# Refining a minibinder against a PPOX class F420-dependent oxidoreductase

The starting design was a 67-residue minibinder that rested two of its helices against a PPOX class F420-dependent oxidoreductase from Nitrososphaeria. All structures and effects described here are a model's predictions, untested by experiment.

Target sequence: MSKEEIIDFLNQGTMTAKVSTASASGVPHVAPVWFMIDNNNNNNNESSRPKNRDDGDLVLVFTTSEKSVKAKQLLGNPKVSVCIDDQKPPYSFVIINGIAEIEHNPDHDVLLKYTTKLAEKYMGKENSERFGRRNAVEGELVVRIKPTKIIAQKNVSD

Starting binder: SILGEALSKIKEVFENADEAISDNEFQAYVMSRVQGESEEVKKMAVQLMVEYTKKELREIVKKYFGQ

Predicted starting complex, target first:
């Protein structure tokens, strides 16, 4: 799959991301989350900052409670693997291995932006503002997954 | 009833989820649980979550099925 096809796949419909985390000692955890793609990395040739060498412009974003198992595990071990799959024939999937960056104590307007966009994706535009405000609470973290490797296959059964 | 079926699926989320889940994770779990239900049940689940928070729905479920 091309990068454009991967982005289109991840943005379509209401598939959840199955996020796999592990403790520092390797105890695994997996949970479904609502996610969005934040393709806001500027590949600016004028910048002195190093460009992402692995074409890692794609960033997955989800929010979770600071008290959740996944949040606690990511604090001690930022390595993450994510699976998004289409259960309908002809079956397609994207697997993202990456490093999680946790925004602790996010600015409320930043958090509200993400919770509102997530609510729009999964609950519809008519519900986005109400769920966005409800979900943007103290103790909610913003987690950004920066890919180190992407495995993607479309039309598996074709 | 449609209300009873929707509340039953919400009850299953409380019975099976880590209590440290956020409201958006609760919403995700409810929508996953109703995926195989009728459109009327799916709409009722959404309406319940529009009107009530996770905390309020926990109490509503207890009263409806319970005690």
């Amino acid at each position: 799959m091309s990068k454009e096809e991967i982005i289109d796949f991840l943005n379509q419909g209401t598939m959840t991301a199955k996020v796999s985390t592990a403790s520092a000692s390797g105890v695994p955890h997996v949970a479904p989350v609502w996610f969005m793609i934040d393709n806001n990395n500027n590949n600016n040739n004028e910048s002195s900052r190093p460009k992402n060498r692995d074409d890692g412009d794609l960033v997955l974003v989800f929010t979770t409670s600071e008290k959740s198992v996944k949040a606690k595990q990511l604090l001690g071990n930022p390595k993450v693997s994510v699976c998004i799959d289409d259960q309908k024939p002809p079956y397609s999937f994207v697997i993202i291995n990456g490093i999680a960056e946790i925004e602790h104590n996010p600015d409320h307007d930043v958090l509200l932006k993400y919770t509102t966009k997530l609510a729009e994706k999964y609950m519809g535009k008519e519900n986005s503002e109400r769920f966005g405000r409800r979900n943007a609470v103290e103790g909610e973290l913003v987690v950004r997954i920066k890919p180190t490797k992407i495995i993607a296959q479309k039309n598996v059964s074709d | 009833s449609i209300l009873g079926e929707a509340l039953s699926k919400i009850k299953e989320v409380f019975e099976n989820a880590d209590e440290a889940i956020s409201d958006n994770e609760f919403q995700a779990y409810v929508m996953s649980r109703v995926q195989g239900e009728s459109e009327e049940v799916k709409k009722m689940a959404v309406q319940l979550m529009v009107e009530y928070t996770k905390k309020e729905l926990r109490e509503i479920v207890k009263k409806y099925f319970g005690q």

At the start of the binder's helix 2, N24 and E25 hydrogen-bonded to target T63 and T64. Further along, Q27, A28, Y29 and M31 covered target P32, W34, M123 and F131. Helix 3 laid V46, M49 and V50 against the target's helical surface from M123 to R134. Each mutant was made from, and compared with, the parent sequence: the best design up to that point.

## Helix 2 and the target's strands

In comparison to the parent sequence, the binder carrying E25Q/Q27L showed a large predicted loss of affinity. The model could not place it reliably. Binder E25 had formed a salt bridge with target K70, and binder Q27 a hydrogen bond with target N135. Glutamine lacks the charge for the first and leucine the polar group for the second, so either could have been responsible.

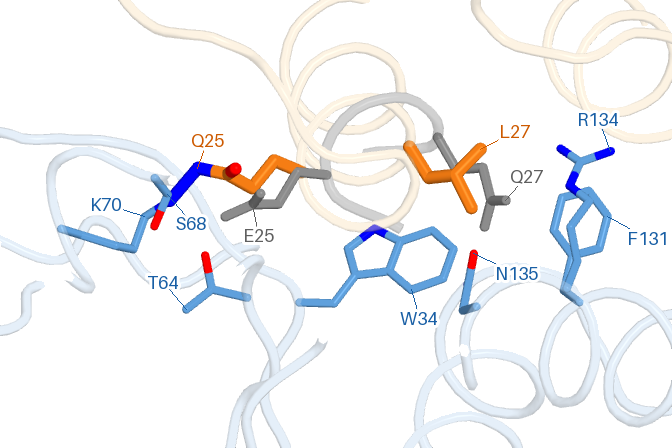
E25Q/Q27L near target W34, T64, K70 and N135, with old side chains gray, new ones orange and target residues blue. Here and below, any dashes link polar atoms that lie close in one sampled model; only those that persist from model to model count as bonds in the text.

D23V/A28G likely made the binder much looser, again leaving its position uncertain. Binder D23 had only grazed target R134 and N135, while A28 had rested on target W34. Glycine removes that methyl group and tends to destabilize helices, one plausible cause.

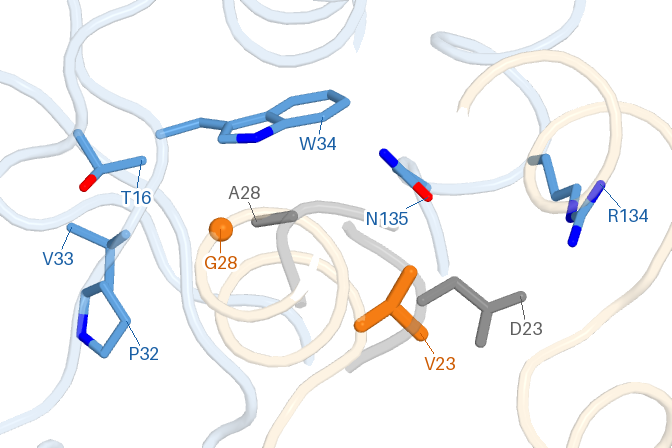
D23V/A28G with target W34, R134 and N135.

## Helix 3 and the polar patch around target T64

The modelled grip of the M49L/E51K mutant neither tightened nor loosened. Like methionine, binder L49 touched target F131 and kept a backbone hydrogen bond with R134. Binder position 51 went from no lasting contact to merely brushing target R134. The parent sequence stayed.

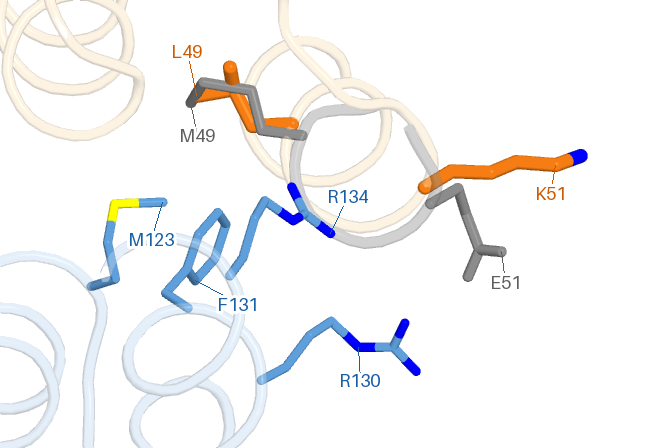
M49L/E51K with target M123, F131 and R134.

With E25D/V46K, the predicted association improved, and this mutant became the parent sequence. The shorter binder D25 kept the bonds to target T64 and K70 and added a hydrogen bond to the S65 backbone, despite lying near the like-charged E140. Binder K46 leaned on target M123 as valine had, and also hydrogen-bonded to its backbone. Lysine can do both because its charged tip follows a hydrocarbon stem. Either replacement may have supplied the gain.

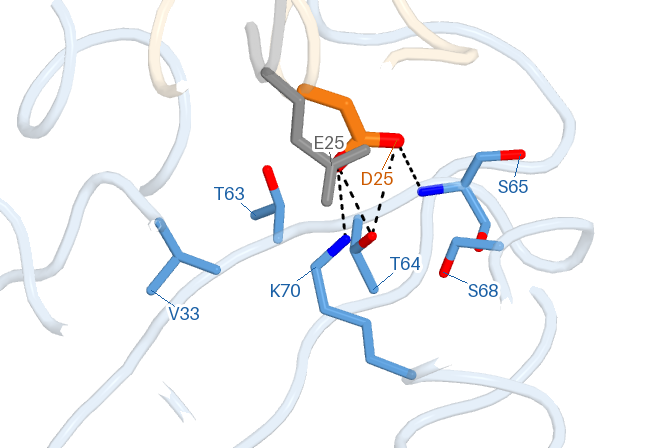
E25D with target T64, S65 and K70.

Q35T/V50I did not alter predicted binding and was not kept. Binder position 35 skimmed target Q87 before and after. Binder I50 retained valine's contacts with target N127, R130 and F131 and reached M123 and R134 too, but these additions brought no net benefit.

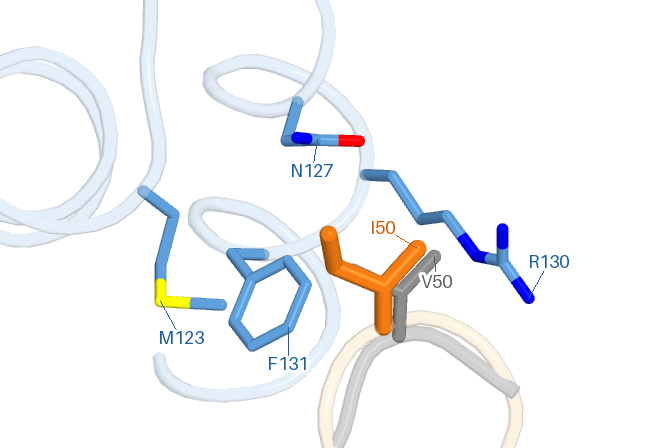
V50I with target M123, N127, R130 and F131.

Against the parent sequence, Q27V/V50F showed a steep drop in computed affinity, and no dependable complex emerged. Valine at binder position 27 could not reproduce the hydrogen bond to target N135. Phenylalanine may also have been too bulky beside target F131, where valine and isoleucine had fitted.

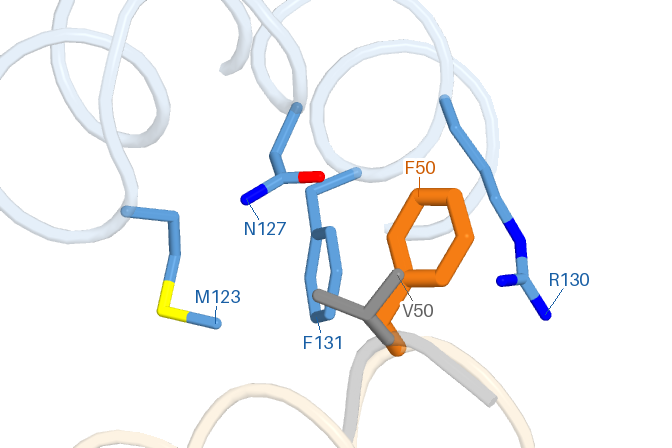
V50F with target M123, N127, R130 and F131.

## The surface around target W34

N24Q/M31F likely made the binder tighter, and both replacements were carried forward. Binder Q24 gave up asparagine's bond to the target T63 backbone, but kept the side-chain bond and the N135 contact while reaching W34. Binder M31 had touched only target W34 in the parent sequence, whereas F31 met T14, W34, Y122 and M123. A broad ring plausibly suited this largely hydrophobic patch, though its contribution was not isolated.

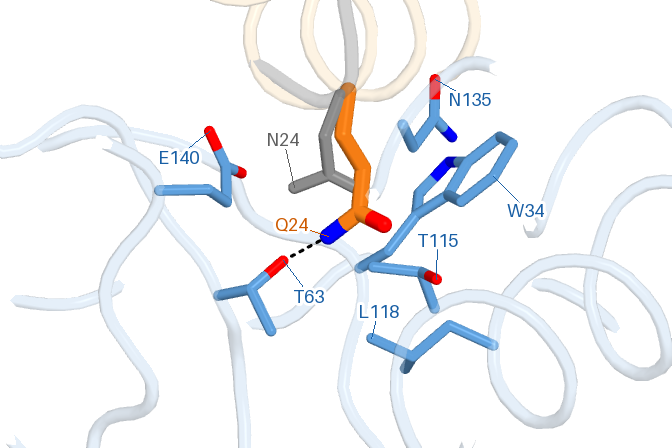
N24Q with target W34, T63 and N135.

The predicted grip of the Q27T/S32K mutant loosened sharply. Binder T27 still lay against target W34 and F131 but lost the hydrogen bond to N135, and binder Q24 lost its bond to target T63. Binder K32 touched target P32, as serine had. Threonine, branched close to the backbone, may have sat poorly in this helix.

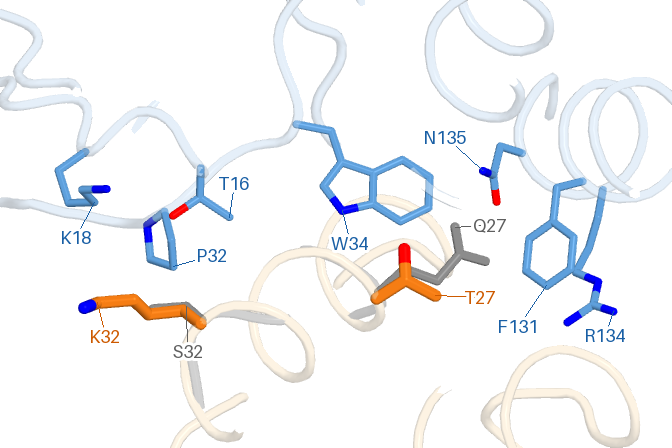
Q27T/S32K with target P32, W34, F131 and N135.

## The flanks near target E140 and M123

With S22G/K46E, the modelled association deteriorated. Glycine removed the hydrogen bond from binder S22 to target E140 and only brushed S65. Binder E46 still touched target M123, so the lost hydroxyl, the reversed charge or both might explain the decline.

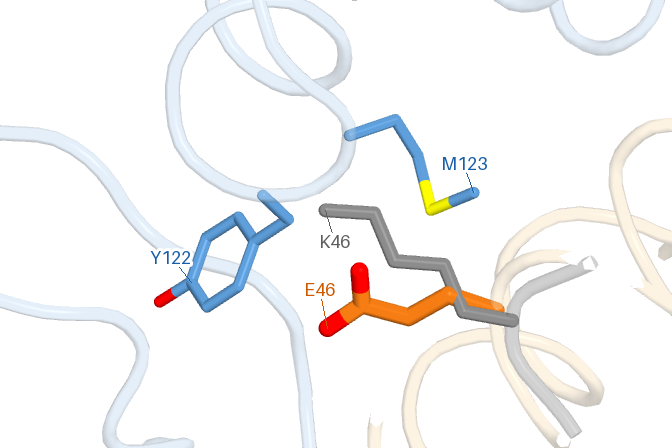
K46E with target Y122 and M123.

Q27E/A28K greatly reduced predicted binding. Binder E27 formed a salt bridge with target R134 but abandoned W34, F131 and N135. Binder K28 met target V33 and W34, as alanine had, though with far more bulk to accommodate. A new salt bridge apparently could not offset disturbing the centre of the interface.

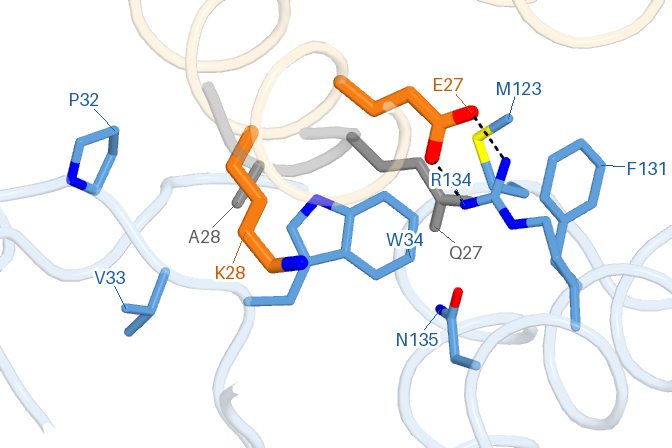
Q27E/A28K with target V33, W34, F131 and R134.

## The patch from target T63 to K70

Relative to the parent sequence, the binder carrying D25S/S32L lost predicted affinity. Binder S25 made no lasting contact, forfeiting aspartate's bonds to target T64, S65 and K70. Binder L32 added target T16 to its P32 contact, which seemingly did not compensate.

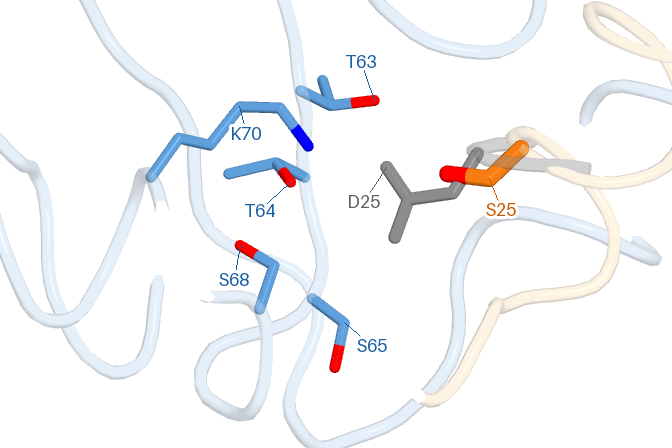
D25S with target T64, S65 and K70.

D25N/Q35L likely made the binder looser. Binder N25 hydrogen-bonded to target T64 and the T63 backbone, but lost the S65 bond and the K70 salt bridge. Binder L35 no longer touched target Q87. Because asparagine is nearly aspartate's shape, the result suggested a role for the charge, although the second replacement clouded that reading.

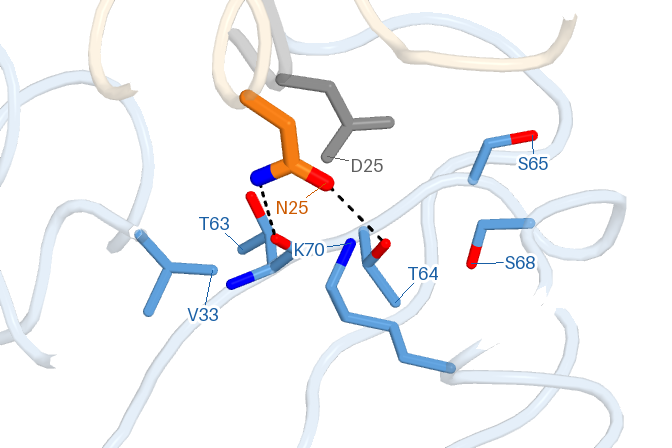
D25N with target T63, T64, S65 and K70.

The computed grip of the E19A/Q24Y mutant loosened greatly. Alanine erased the contacts of binder loop residue E19 with target H29, S68, V69 and K70, including a salt bridge. Binder Y24 reached target T115 and L118 and bonded to the T115 backbone, but surrendered the hydrogen bond to T63.

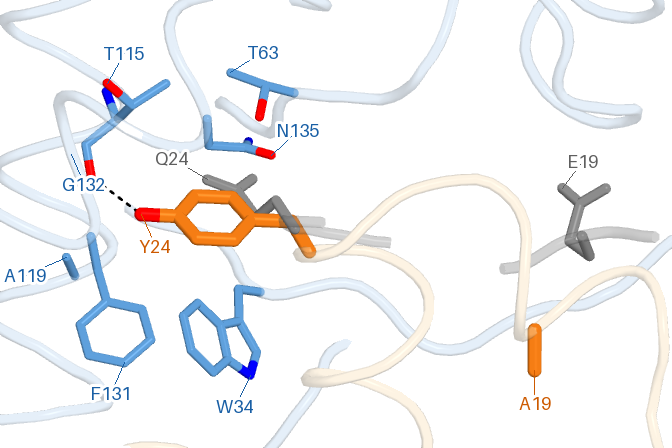
E19A/Q24Y with target W34, T63, T115 and N135.

With E19S/Q27N, the predicted association held, and the parent sequence was retained. Binder S19 also lost all of glutamate's contacts, while neighbouring D18 picked up target V69. This hinted that the bulky tyrosine had been the previous mutant's main problem. Binder N27 stayed against target W34 and F131 without bonding to N135, so that bond appeared dispensable here.

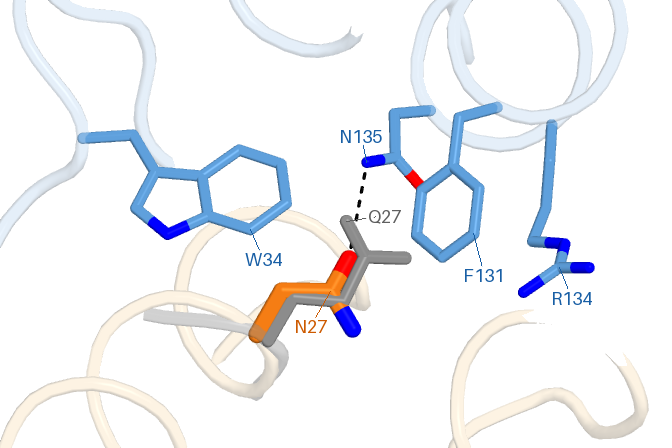
Q27N with target W34, F131 and N135.

D25Y/M49E cut predicted binding severely, and the model found no trustworthy arrangement. Tyrosine put a large neutral ring where binder D25 had bonded to target T64, S65 and K70. Binder M49 had bonded to target R134 through the backbone, but glutamate also brought charge near the hydrophobic F131. Either could have been disruptive.

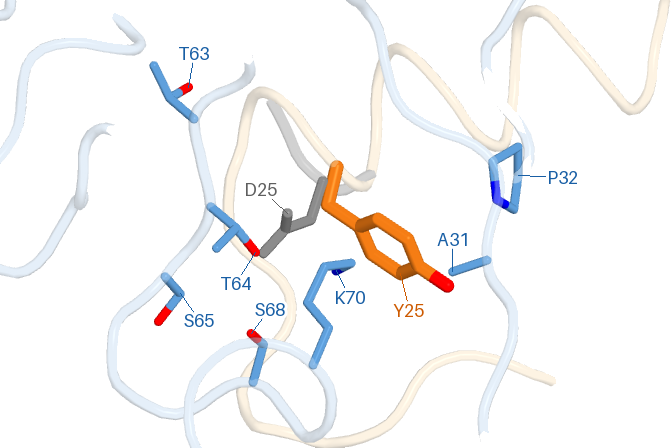
D25Y with target T64, S65 and K70.

## From target E140 across the hydrophobic patch

Compared with the parent sequence, the binder carrying A20G/Q24T gained predicted affinity and took its place. Binder position 20 had no lasting target contact either way. Binder T24 left target W34, T63 and N135 to nestle against E140 and hydrogen-bond with it, a natural pairing of hydroxyl and carboxylate. Binder K46 also regained its bond to the target M123 backbone. Threonine offered the more visible explanation, but glycine may have helped the loop adjust.

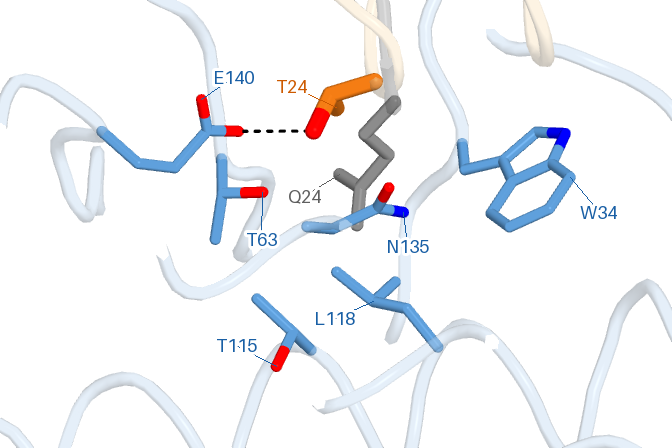
Q24T with target W34, T63, N135 and E140.

D23S/M49L likely made the binder looser. Binder S23 lost aspartate's contact with target R134 and only grazed N135. Binder L49 kept the backbone bond to target R134 but lost methionine's contacts with M123 and F131. Leucine had been tolerated earlier, so the cost may have come from D23S or from the changed surroundings.

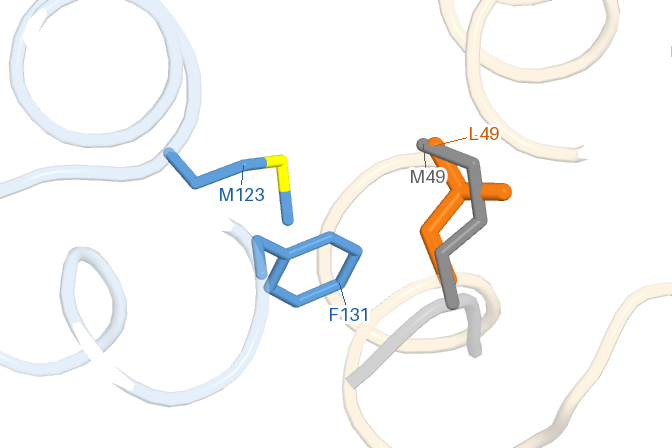
M49L with target M123 and F131.

The modelled grip of the F31H/G36D mutant loosened. Binder H31 hydrogen-bonded to target T14 and touched T16, but left W34, Y122 and M123. Binder position 36 remained clear of the target. The new polar bonds probably did not repay the lost hydrophobic burial.

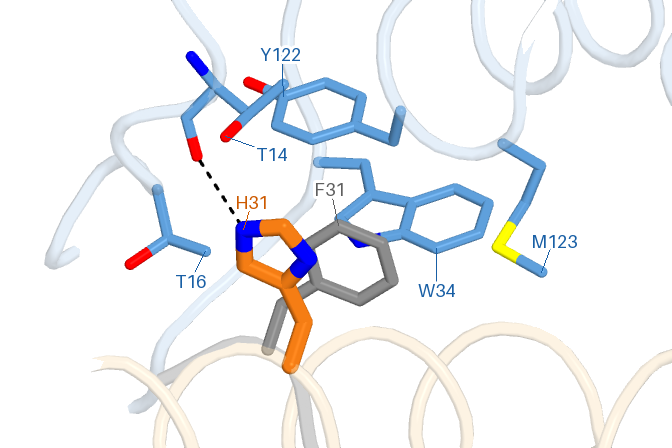
F31H with target T14, W34, Y122 and M123.

With Q27I/F31K, the predicted association deteriorated drastically, leaving no reliable placement. Isoleucine replaced the binder amide beside target W34, F131 and N135, while lysine put a charge where the ring had met target Y122 and M123. Both changes plausibly hurt.

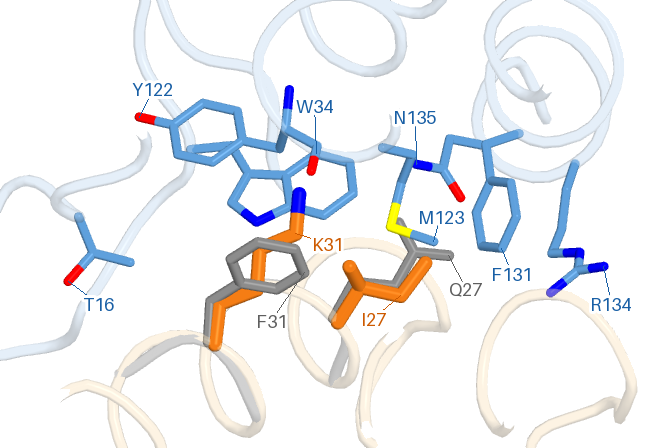
Q27I/F31K laid onto the parent sequence's pose, with target W34, Y122, M123 and F131.

## What this target wants from a binder

The best design carried A20G/N24T/E25D/M31F/V46K. It had a confidently modelled interface and was predicted to bind far better than the start.

Final binder: SILGEALSKIKEVFENADEGISDTDFQAYVFSRVQGESEEVKKMAKQLMVEYTKKELREIVKKYFGQ

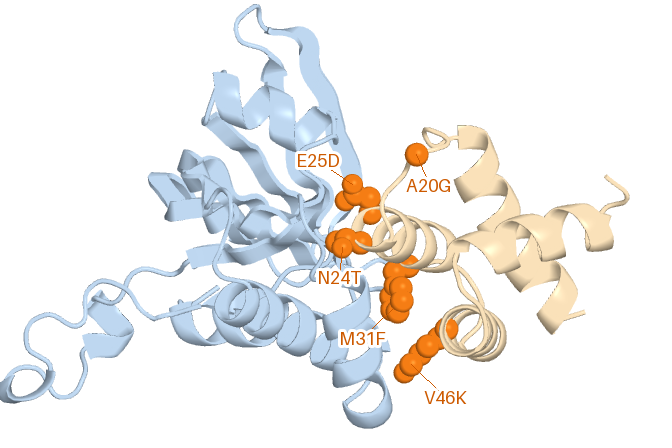
The whole final complex, target pale blue and binder pale orange, with side chains that differ from the start as orange spheres.

Since replacements came in pairs, preferences at single positions remain inferences. The predictions favor a binder whose helix 2 joins a polar patch to a hydrophobic one. On the polar side, they favor threonine at binder position 24 for target E140, and aspartate at 25 for target T64 and K70. Around target W34, they favor an amide, glutamine or asparagine, at binder position 27, a small alanine at 28, and phenylalanine at 31 reaching target Y122 and M123.

On helix 3, the predictions favor lysine at binder position 46 beside target M123, with methionine at 49 and valine or isoleucine at 50 against target F131. They argue against removing the negative charge at binder position 25, placing aliphatic, threonine or acidic side chains at 27, using glycine or lysine at 28, making 31 polar, or putting large rings at 24, 25 or 50.